Researcher: The target is a 4Fe-4S Wbl-type domain-containing protein from Acrocarpospora.

Target sequence: MTLLQLPRTIAPPNTLSDLNELRLTVMAYGTCRGTTNPDAWFPDEPDWEDDSQEATEARGTHKQTARMLCGGCPVRAECLEAALAEEQLLPRSAIHGIRGARSAWERLKLRRSRQRSATRQTRKAA

Starting minibinder: SEIEILLSTAEYKYAMAPPDSRKELEHIAFILEHTILRMEEALGEDSPTGRALRKIREFLKANKSTMPPSELYEVIREVIRELRRILREAQ

Here is the predicted structure of the unmutated complex.
């Protein structure tokens, strides 16, 4: 892999209106909308608690698949932030599929990290 | 509200989903089950509306994994339409 793209970041949406703007951007410019193989975005995920060698290898494969499917998408940052905002309200079992060049496992880890940071900020403000 | 965000998530995913995308459609149905559960809690589990919502949720739970994608696609559309109607009436 010799093509290097600089990461682009988008602030997490704070309101439903902000989330809907991200969604409209993804609908307008997302490259996945033309796919003839939509199930490629939904690899089978190991149980989240599974720490076997097989589960570790699968997560590595899904990470690579996410970069391959979404790496050229001009709105992958918006897609990722929309997914994270949606998934905050869902159980872990509903974190599914590849979104925004990230596997479901990667997004679960991002959610956990953001939740820990939010908890620390709440305690500091108290 | 959280219910509005959850229902809009199902609507967004439905708008993006191809009718034959079995894995995505089943996932949308699962999101709707969660949304419906939150609506039951908010509107009263023993109310006539709460009981109707429970029936919808139990139907999705029992059938989403075995229903052909084309049927599930139509069922999802009808469930979303019904949930929007219920939310409009509840304000």
């Amino acid at each position: 892999m010799t093509l290097l793209q600089l990461p682009r970041t988008i602030a997490p949406p704070n309101t439903l209106s902000d989330l809907n703007e991200l969604r409209l951007t993804v609908m307008a410019y997302g490259t996945c909308r033309g796919t003839t193989n939509p199930d490629a975005w939904f690899p089978d995920e190991p149980d989240w608690e599974d720490d076997s060698q097989e589960a570790t290898e699968a997560r590595g494969t899904h990470k690579q698949t996410a970069r391959m499917l979404c790496g050229g998408c001009p709105v992958r940052a918006e897609c990722l932030e929309a997914a994270l905002a949606e998934e905050q309200l869902l159980p872990r079992s509903a974190i599914h599929g590849i979104r925004g060049a990230r596997s479901a496992w990667e997004r679960l880890k991002l959610r956990r990290s953001r939740q820990r940071s939010a908890t620390r900020q709440t305690r500091k403000a108290a | 509200s959280e219910i509005e965000i959850l229902l809009s998530t199902a609507e967004y995913k439905y708008a993006m989903a191809p009718p034959d995308s079995r894995k995505e459609l089943e996932h949308i149905a699962f999101i709707l089950e969660h949304t419906i559960l939150r609506m039951e809690e908010a509107l009263g589990e023993d109310s006539p509306t709460g009981r109707a919502l429970r029936k919808i949720r139990e139907f999705l739970k029992a059938n989403k994994s075995t229903m052909p994608p084309s049927e599930l696609y139509e069922v999802i559309r009808e469930v979303i339409r019904e949930l929007r109607r219920i939310l409009r009436e509840a304000q």

Modeller: Every structure here is a computed model of the complex, so the binding outcomes are predictions rather than measurements.

Researcher: What happens with phenylalanine in place of Met16 and asparagine in place of Lys23 on the binder?

Modeller: That variant is a poorer predicted binder, so the starting design remains the baseline. Phe16 keeps target Met27 but loses Arg33. Asn23 still touches target Phe42, but gives up lysine's hydrogen bond to that backbone, its contact with Asp39 and its salt bridge to Asp44. Either replacement could be responsible.

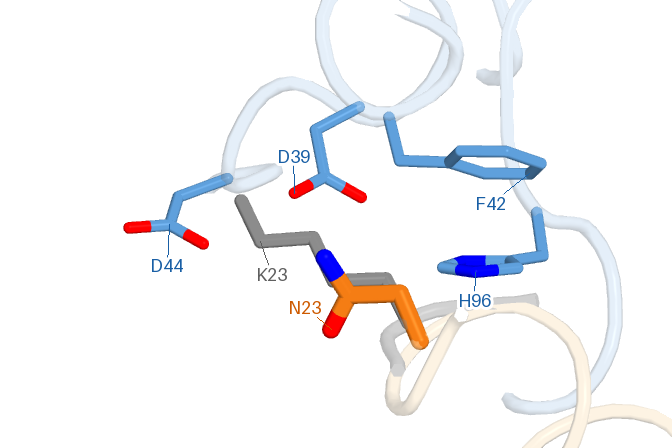
Asparagine (orange) in place of Lys23 (gray), with target Asp39, Phe42 and Asp44 (blue). Each close-up shows one of several predicted models, with close polar atoms joined by dashes; only those that persist from model to model count as bonds in the text.

Researcher: And valine in place of Ile5, with glutamate in place of Tyr12?

Modeller: It is also a poorer predicted binder. Val5 retains target Leu89 and adds Leu19. Glu12 forms a salt bridge with target Arg23, but loses tyrosine's packing against Met27 and sits near the negative Glu86. Binder Met16 loses its contacts too. The charge pair may not repay the lost packing.

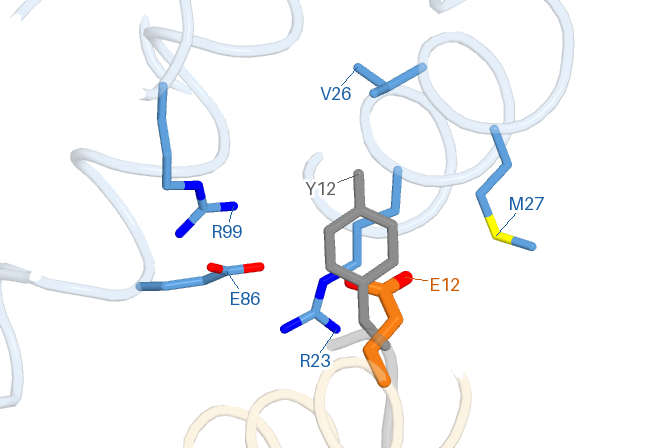
Glutamate in place of Tyr12, with target Arg23, Met27 and Glu86.

Researcher: What about glutamine in place of Lys13?

Modeller: This gives a better predicted binder and becomes the baseline. The lysine, on the first helix, puts a positive charge near target Arg99. Neutral glutamine only grazes that residue and Glu86, so relief of repulsion is the likely benefit.

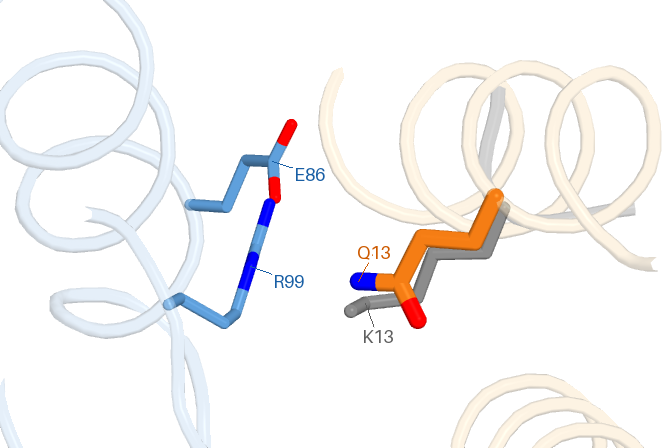
Glutamine in place of Lys13, with target Glu86 and Arg99.

Researcher: Histidine in place of Thr9?

Modeller: The result is a far poorer predicted binder. Threonine hydrogen-bonds to target Arg23 and rests against Glu86. Histidine bonds to target Glu86 and reaches Leu90, but drops the Arg23 bond. That suggests the site suits a small hydroxyl group better than a bulky ring.

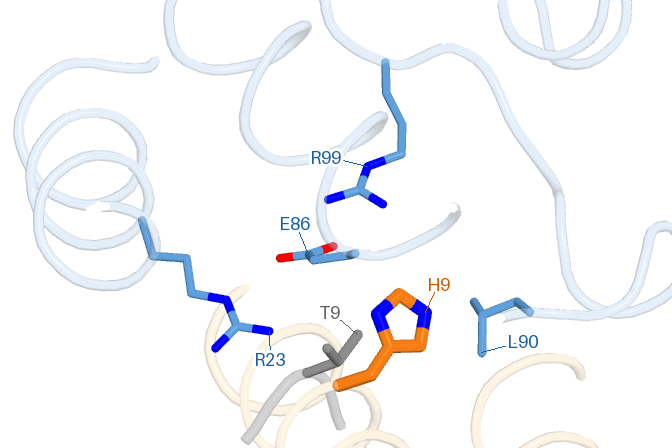
Histidine in place of Thr9, with target Arg23, Glu86 and Leu90.

Researcher: On the second helix, how do alanine in place of Glu24 and asparagine in place of His27 fare?

Modeller: Together they make a better predicted binder, and both join the baseline. Ala24 touches target Phe42 as glutamate does, while Asn27 keeps target His96 but leaves Phe42. Binder Ile31 gains contact with target Leu90. Removing a charge beside an aromatic ring may help, though the two effects cannot be separated.

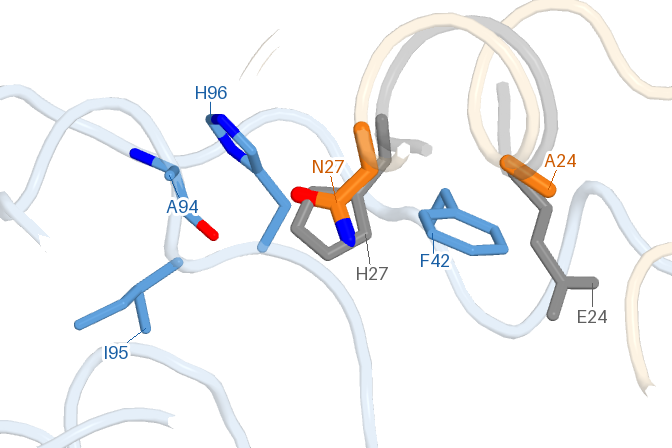
Alanine in place of Glu24 and asparagine in place of His27, with target Phe42 and His96.

Researcher: Tyrosine in place of Leu6, with methionine in place of Tyr12?

Modeller: That is a much poorer predicted binder. Tyr6 keeps target Leu89 and Leu90, adding a hydrogen bond to the Leu89 backbone, and Met12 still meets target Arg23 and Met27. However, binder Glu4, Ile5 and Gln13 lose interactions, so the pair may disturb how the first helix sits.

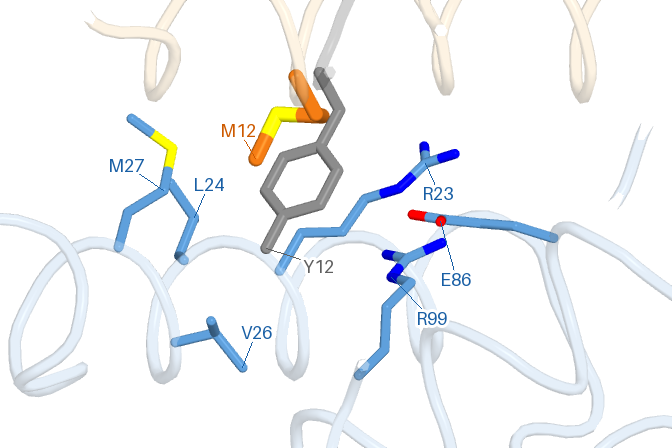
Methionine in place of Tyr12, with target Arg23 and Met27.

Researcher: What comes of phenylalanine in place of His34 and leucine in place of Arg38?

Modeller: They yield a poorer predicted binder. Phe34 still lies against target Pro91, but its ring cannot make histidine's hydrogen bond to the Leu89 backbone. Leu38 loses arginine's faint contact with target Leu89. The missing bond is a plausible cause, but it is not isolated here.

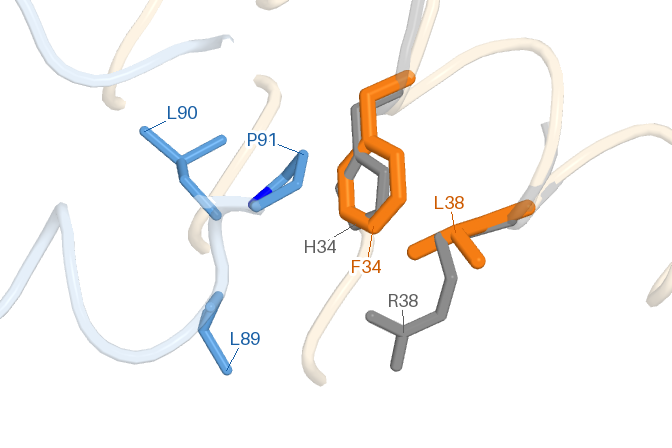
Phenylalanine in place of His34 and leucine in place of Arg38, with target Leu89 and Pro91.

Researcher: Serine in place of Glu4?

Modeller: Predicted binding is about the same, and the baseline stands. The shorter serine loses contact with target Leu16, which apparently contributes little.

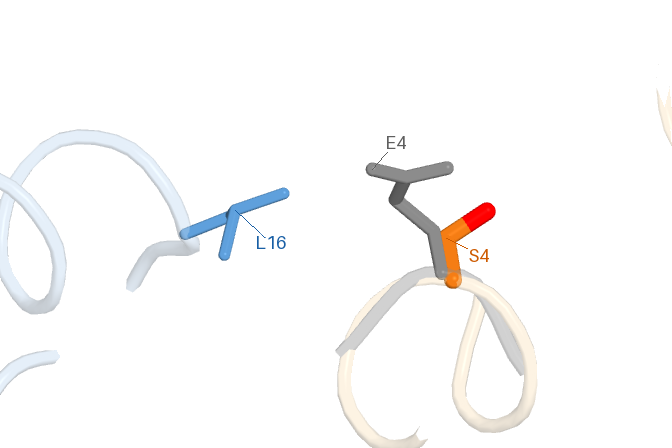
Serine in place of Glu4, with target Leu16.

Researcher: And proline in place of Arg38?

Modeller: Proline makes it a poorer predicted binder. Arginine's light touch on target Leu89 disappears, as does the hydrogen bond from binder His34 to that residue's backbone. Proline lacks the amide hydrogen a helix uses, so it may distort the turn that positions His34.

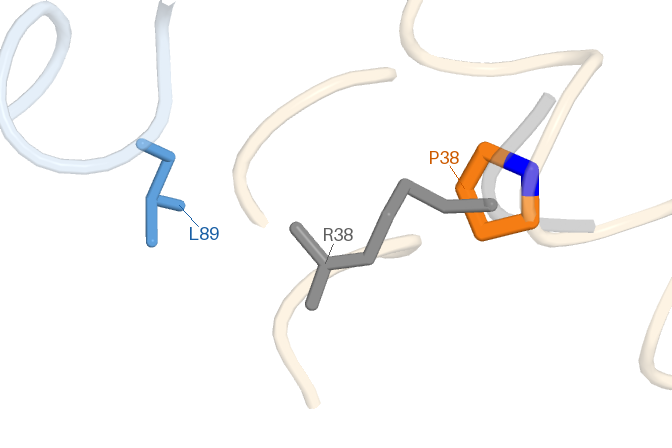
Proline in place of Arg38, with target Leu89.

Researcher: What about alanine in place of both Arg22 and Phe30?

Modeller: This variant is a better predicted binder, and both replacements carry forward. Binder position 22 has no lasting target contact either way. Ala30 keeps target Ala94 and loses phenylalanine's contact with Ser93. These contacts do not explain the gain.

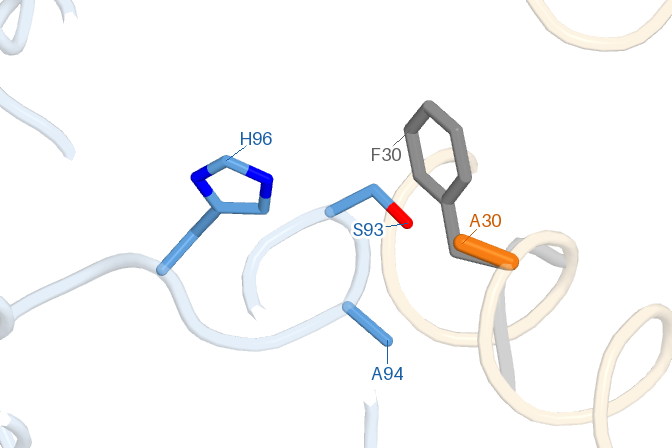
Alanine in place of Phe30, with target Ser93 and Ala94.

Researcher: In the loop between those helices, glycine in place of Pro18?

Modeller: It is neither a better nor a poorer predicted binder, so proline stays. Packing against target Pro38 goes, while the backbone at binder Ala22 and Lys23 gains hydrogen bonds to target Asp39. A more flexible loop may trade one for the other.

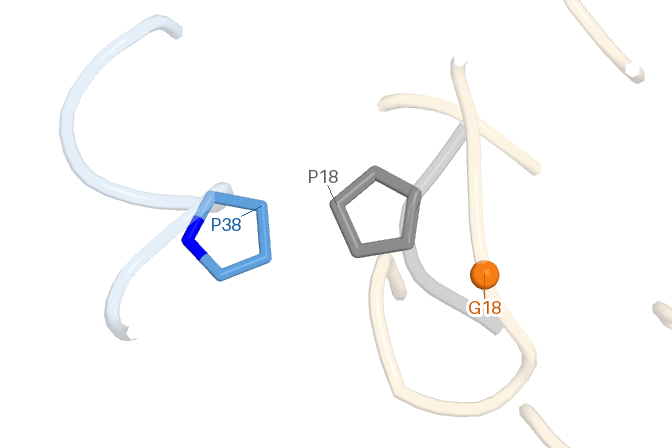
Glycine in place of Pro18, with target Pro38.

Researcher: Leucine in place of Gln13?

Modeller: Predicted binding hardly changes, and glutamine stays. In this baseline it hydrogen-bonds to target Glu86, whereas leucine merely brushes target Arg99. The bond seems dispensable, which fits the idea that removing lysine's charge is what helps.

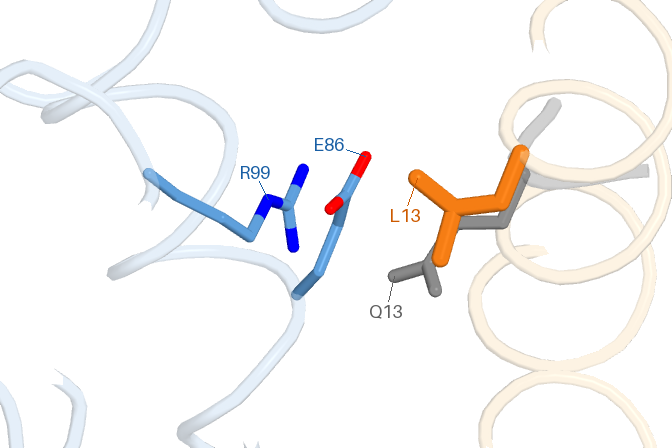
Leucine in place of Gln13, with target Glu86 and Arg99.

Researcher: How about methionine in place of Ile5 and aspartate in place of His34?

Modeller: The pair produces a far poorer predicted binder. Met5 keeps target Leu89 and adds Leu16 and Leu19. Asp34, though, loses the bond to the target's Leu89 backbone and the packing against Leu90 and Pro91. Binder Leu6, Ala30 and Ile31 also shed contacts. A short, charged side chain probably suits this nonpolar patch badly, although methionine may share the blame.

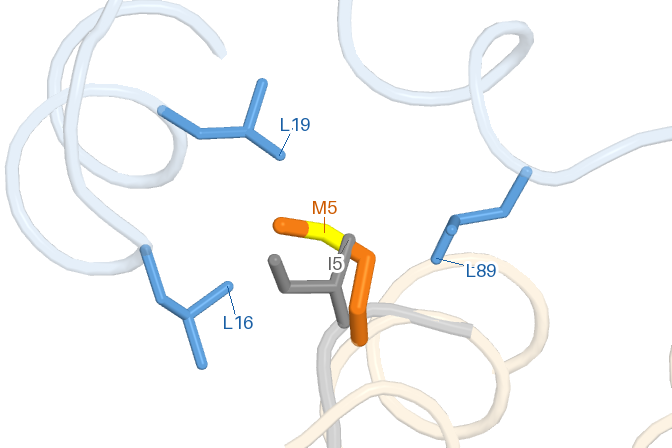
Methionine in place of Ile5, with target Leu16, Leu19 and Leu89.

Researcher: Glutamate in place of Gln13, with arginine in place of Met16?

Modeller: This is a poorer predicted binder than the baseline. Glu13 gains a salt bridge to target Arg99, but faces Glu86 with a like charge instead of a hydrogen bond. Arg16 keeps target Met27, loses Arg33 and brings positive charge near Arg99. Repulsion may outweigh the new pairing.

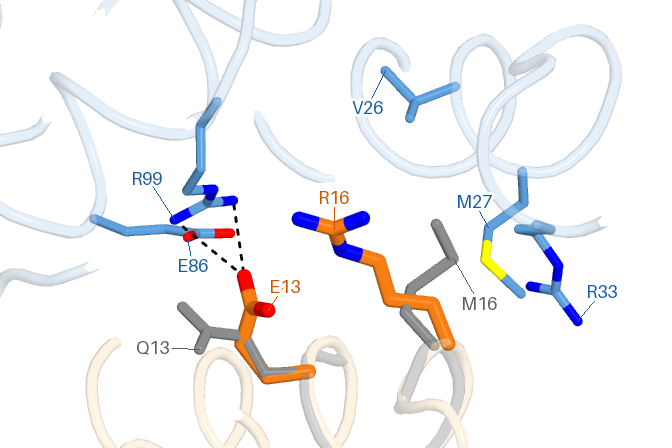
Glutamate in place of Gln13 and arginine in place of Met16, with target Met27, Arg33, Glu86 and Arg99.

Researcher: Valine in place of Ile5, now with arginine in place of Tyr12?

Modeller: A much poorer predicted binder results. Valine preserves contact with target Leu89. Arg12 loses target Met27 and sets its positive charge beside Arg23, while binder Gln13 and Met16 lose interactions. Lost packing compounded by repulsion is a reasonable reading.

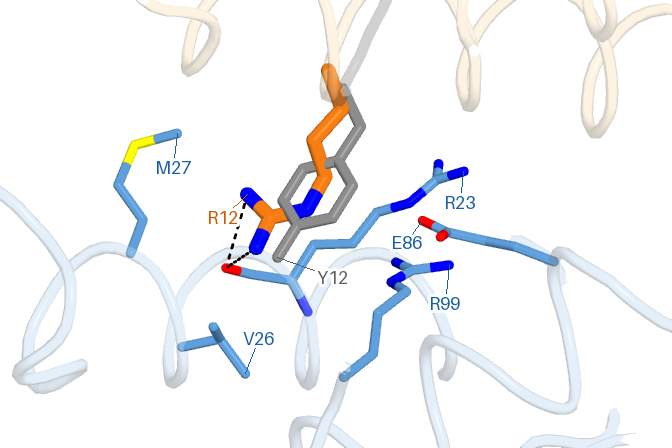
Arginine in place of Tyr12, with target Arg23 and Met27.

Researcher: What do isoleucine in place of Glu2 and valine in place of Ala24 do?

Modeller: They make a poorer predicted binder. Position 2 still meets target Leu89 and position 24 still meets target Phe42, so the contacts offer no explanation. Both new side chains branch near the backbone, which might make the helices less favorable.

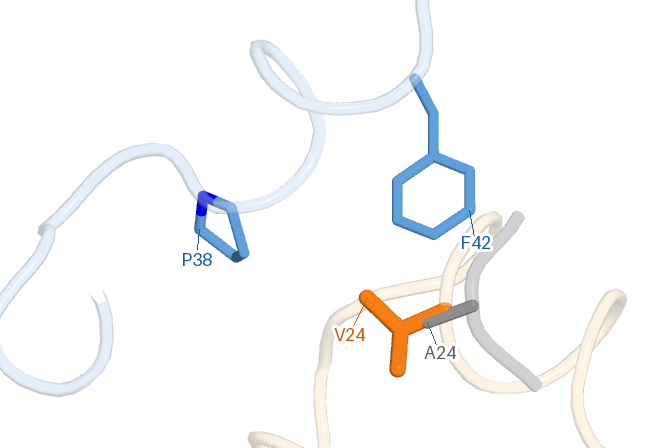
Valine in place of Ala24, with target Pro38 and Phe42.

Researcher: And valine in place of Ile5, with leucine in place of Ala30?

Modeller: It is a comparable predicted binder, and the baseline is kept. Position 5 retains target Leu89 and position 30 retains target Ala94. Both seem to tolerate a change in aliphatic size, unless their effects cancel. That points toward position 12 as the problem in the earlier Val5 variants.

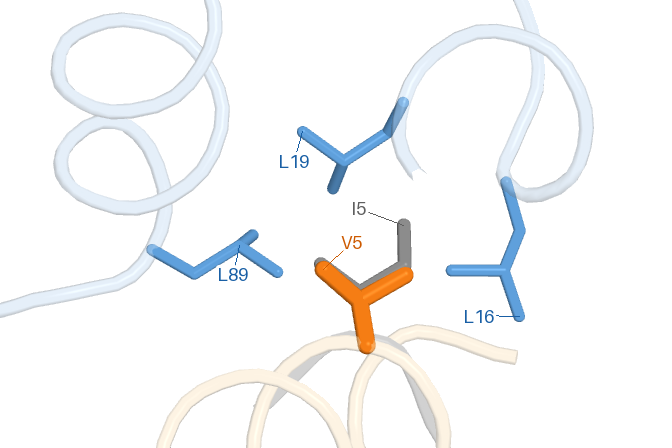
Valine in place of Ile5, with target Leu16, Leu19 and Leu89.

Researcher: Which design is best overall?

Modeller: The one with glutamine in place of Lys13, asparagine in place of His27, and alanine in place of Arg22, Glu24 and Phe30. It is a far better predicted binder than the start, and its interface is modelled with confidence.

Final sequence: SEIEILLSTAEYQYAMAPPDSAKALENIAAILEHTILRMEEALGEDSPTGRALRKIREFLKANKSTMPPSELYEVIREVIRELRRILREAQ

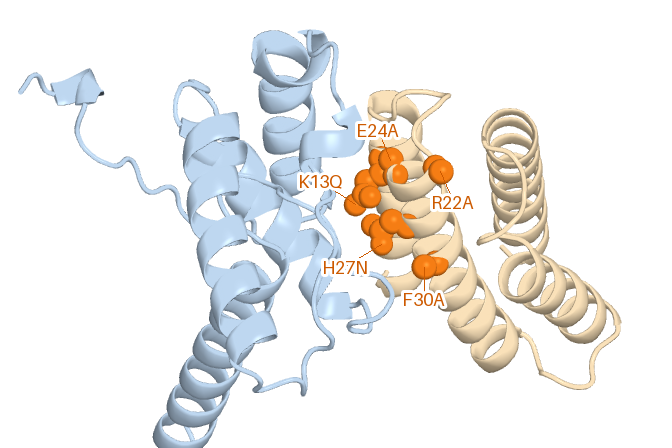
The final complex, with the target pale blue, the binder pale orange and side chains that differ from the start as orange spheres.

Researcher: What does this target want from a binder?

Modeller: The predictions favor nonpolar side chains at binder positions 5, 6 and 31 against target Leu89 and Leu90. Beside them, binder His34 supplies a ring that both packs and donates a hydrogen bond to the target backbone. Target Arg23 is met by the small hydroxyl side chains of binder Ser8 and Thr9, and target Met27 by the binder's aromatic Tyr12 and flexible Met16. The long, positive binder Lys23 reaches target Phe42 and Asp44.

They also favor a neutral residue at binder position 13, near the opposite charges of target Glu86 and Arg99. Compact, uncharged residues suit binder positions 24, 27 and 30, though leucine also appears acceptable at 30.

On the binder, the predictions argue against histidine at 9, lysine at 13 and proline at 38. Less certainly, since the evidence comes from paired replacements, they discourage charge at 12 or 16, shortening Lys23, and giving up Tyr12 or His34.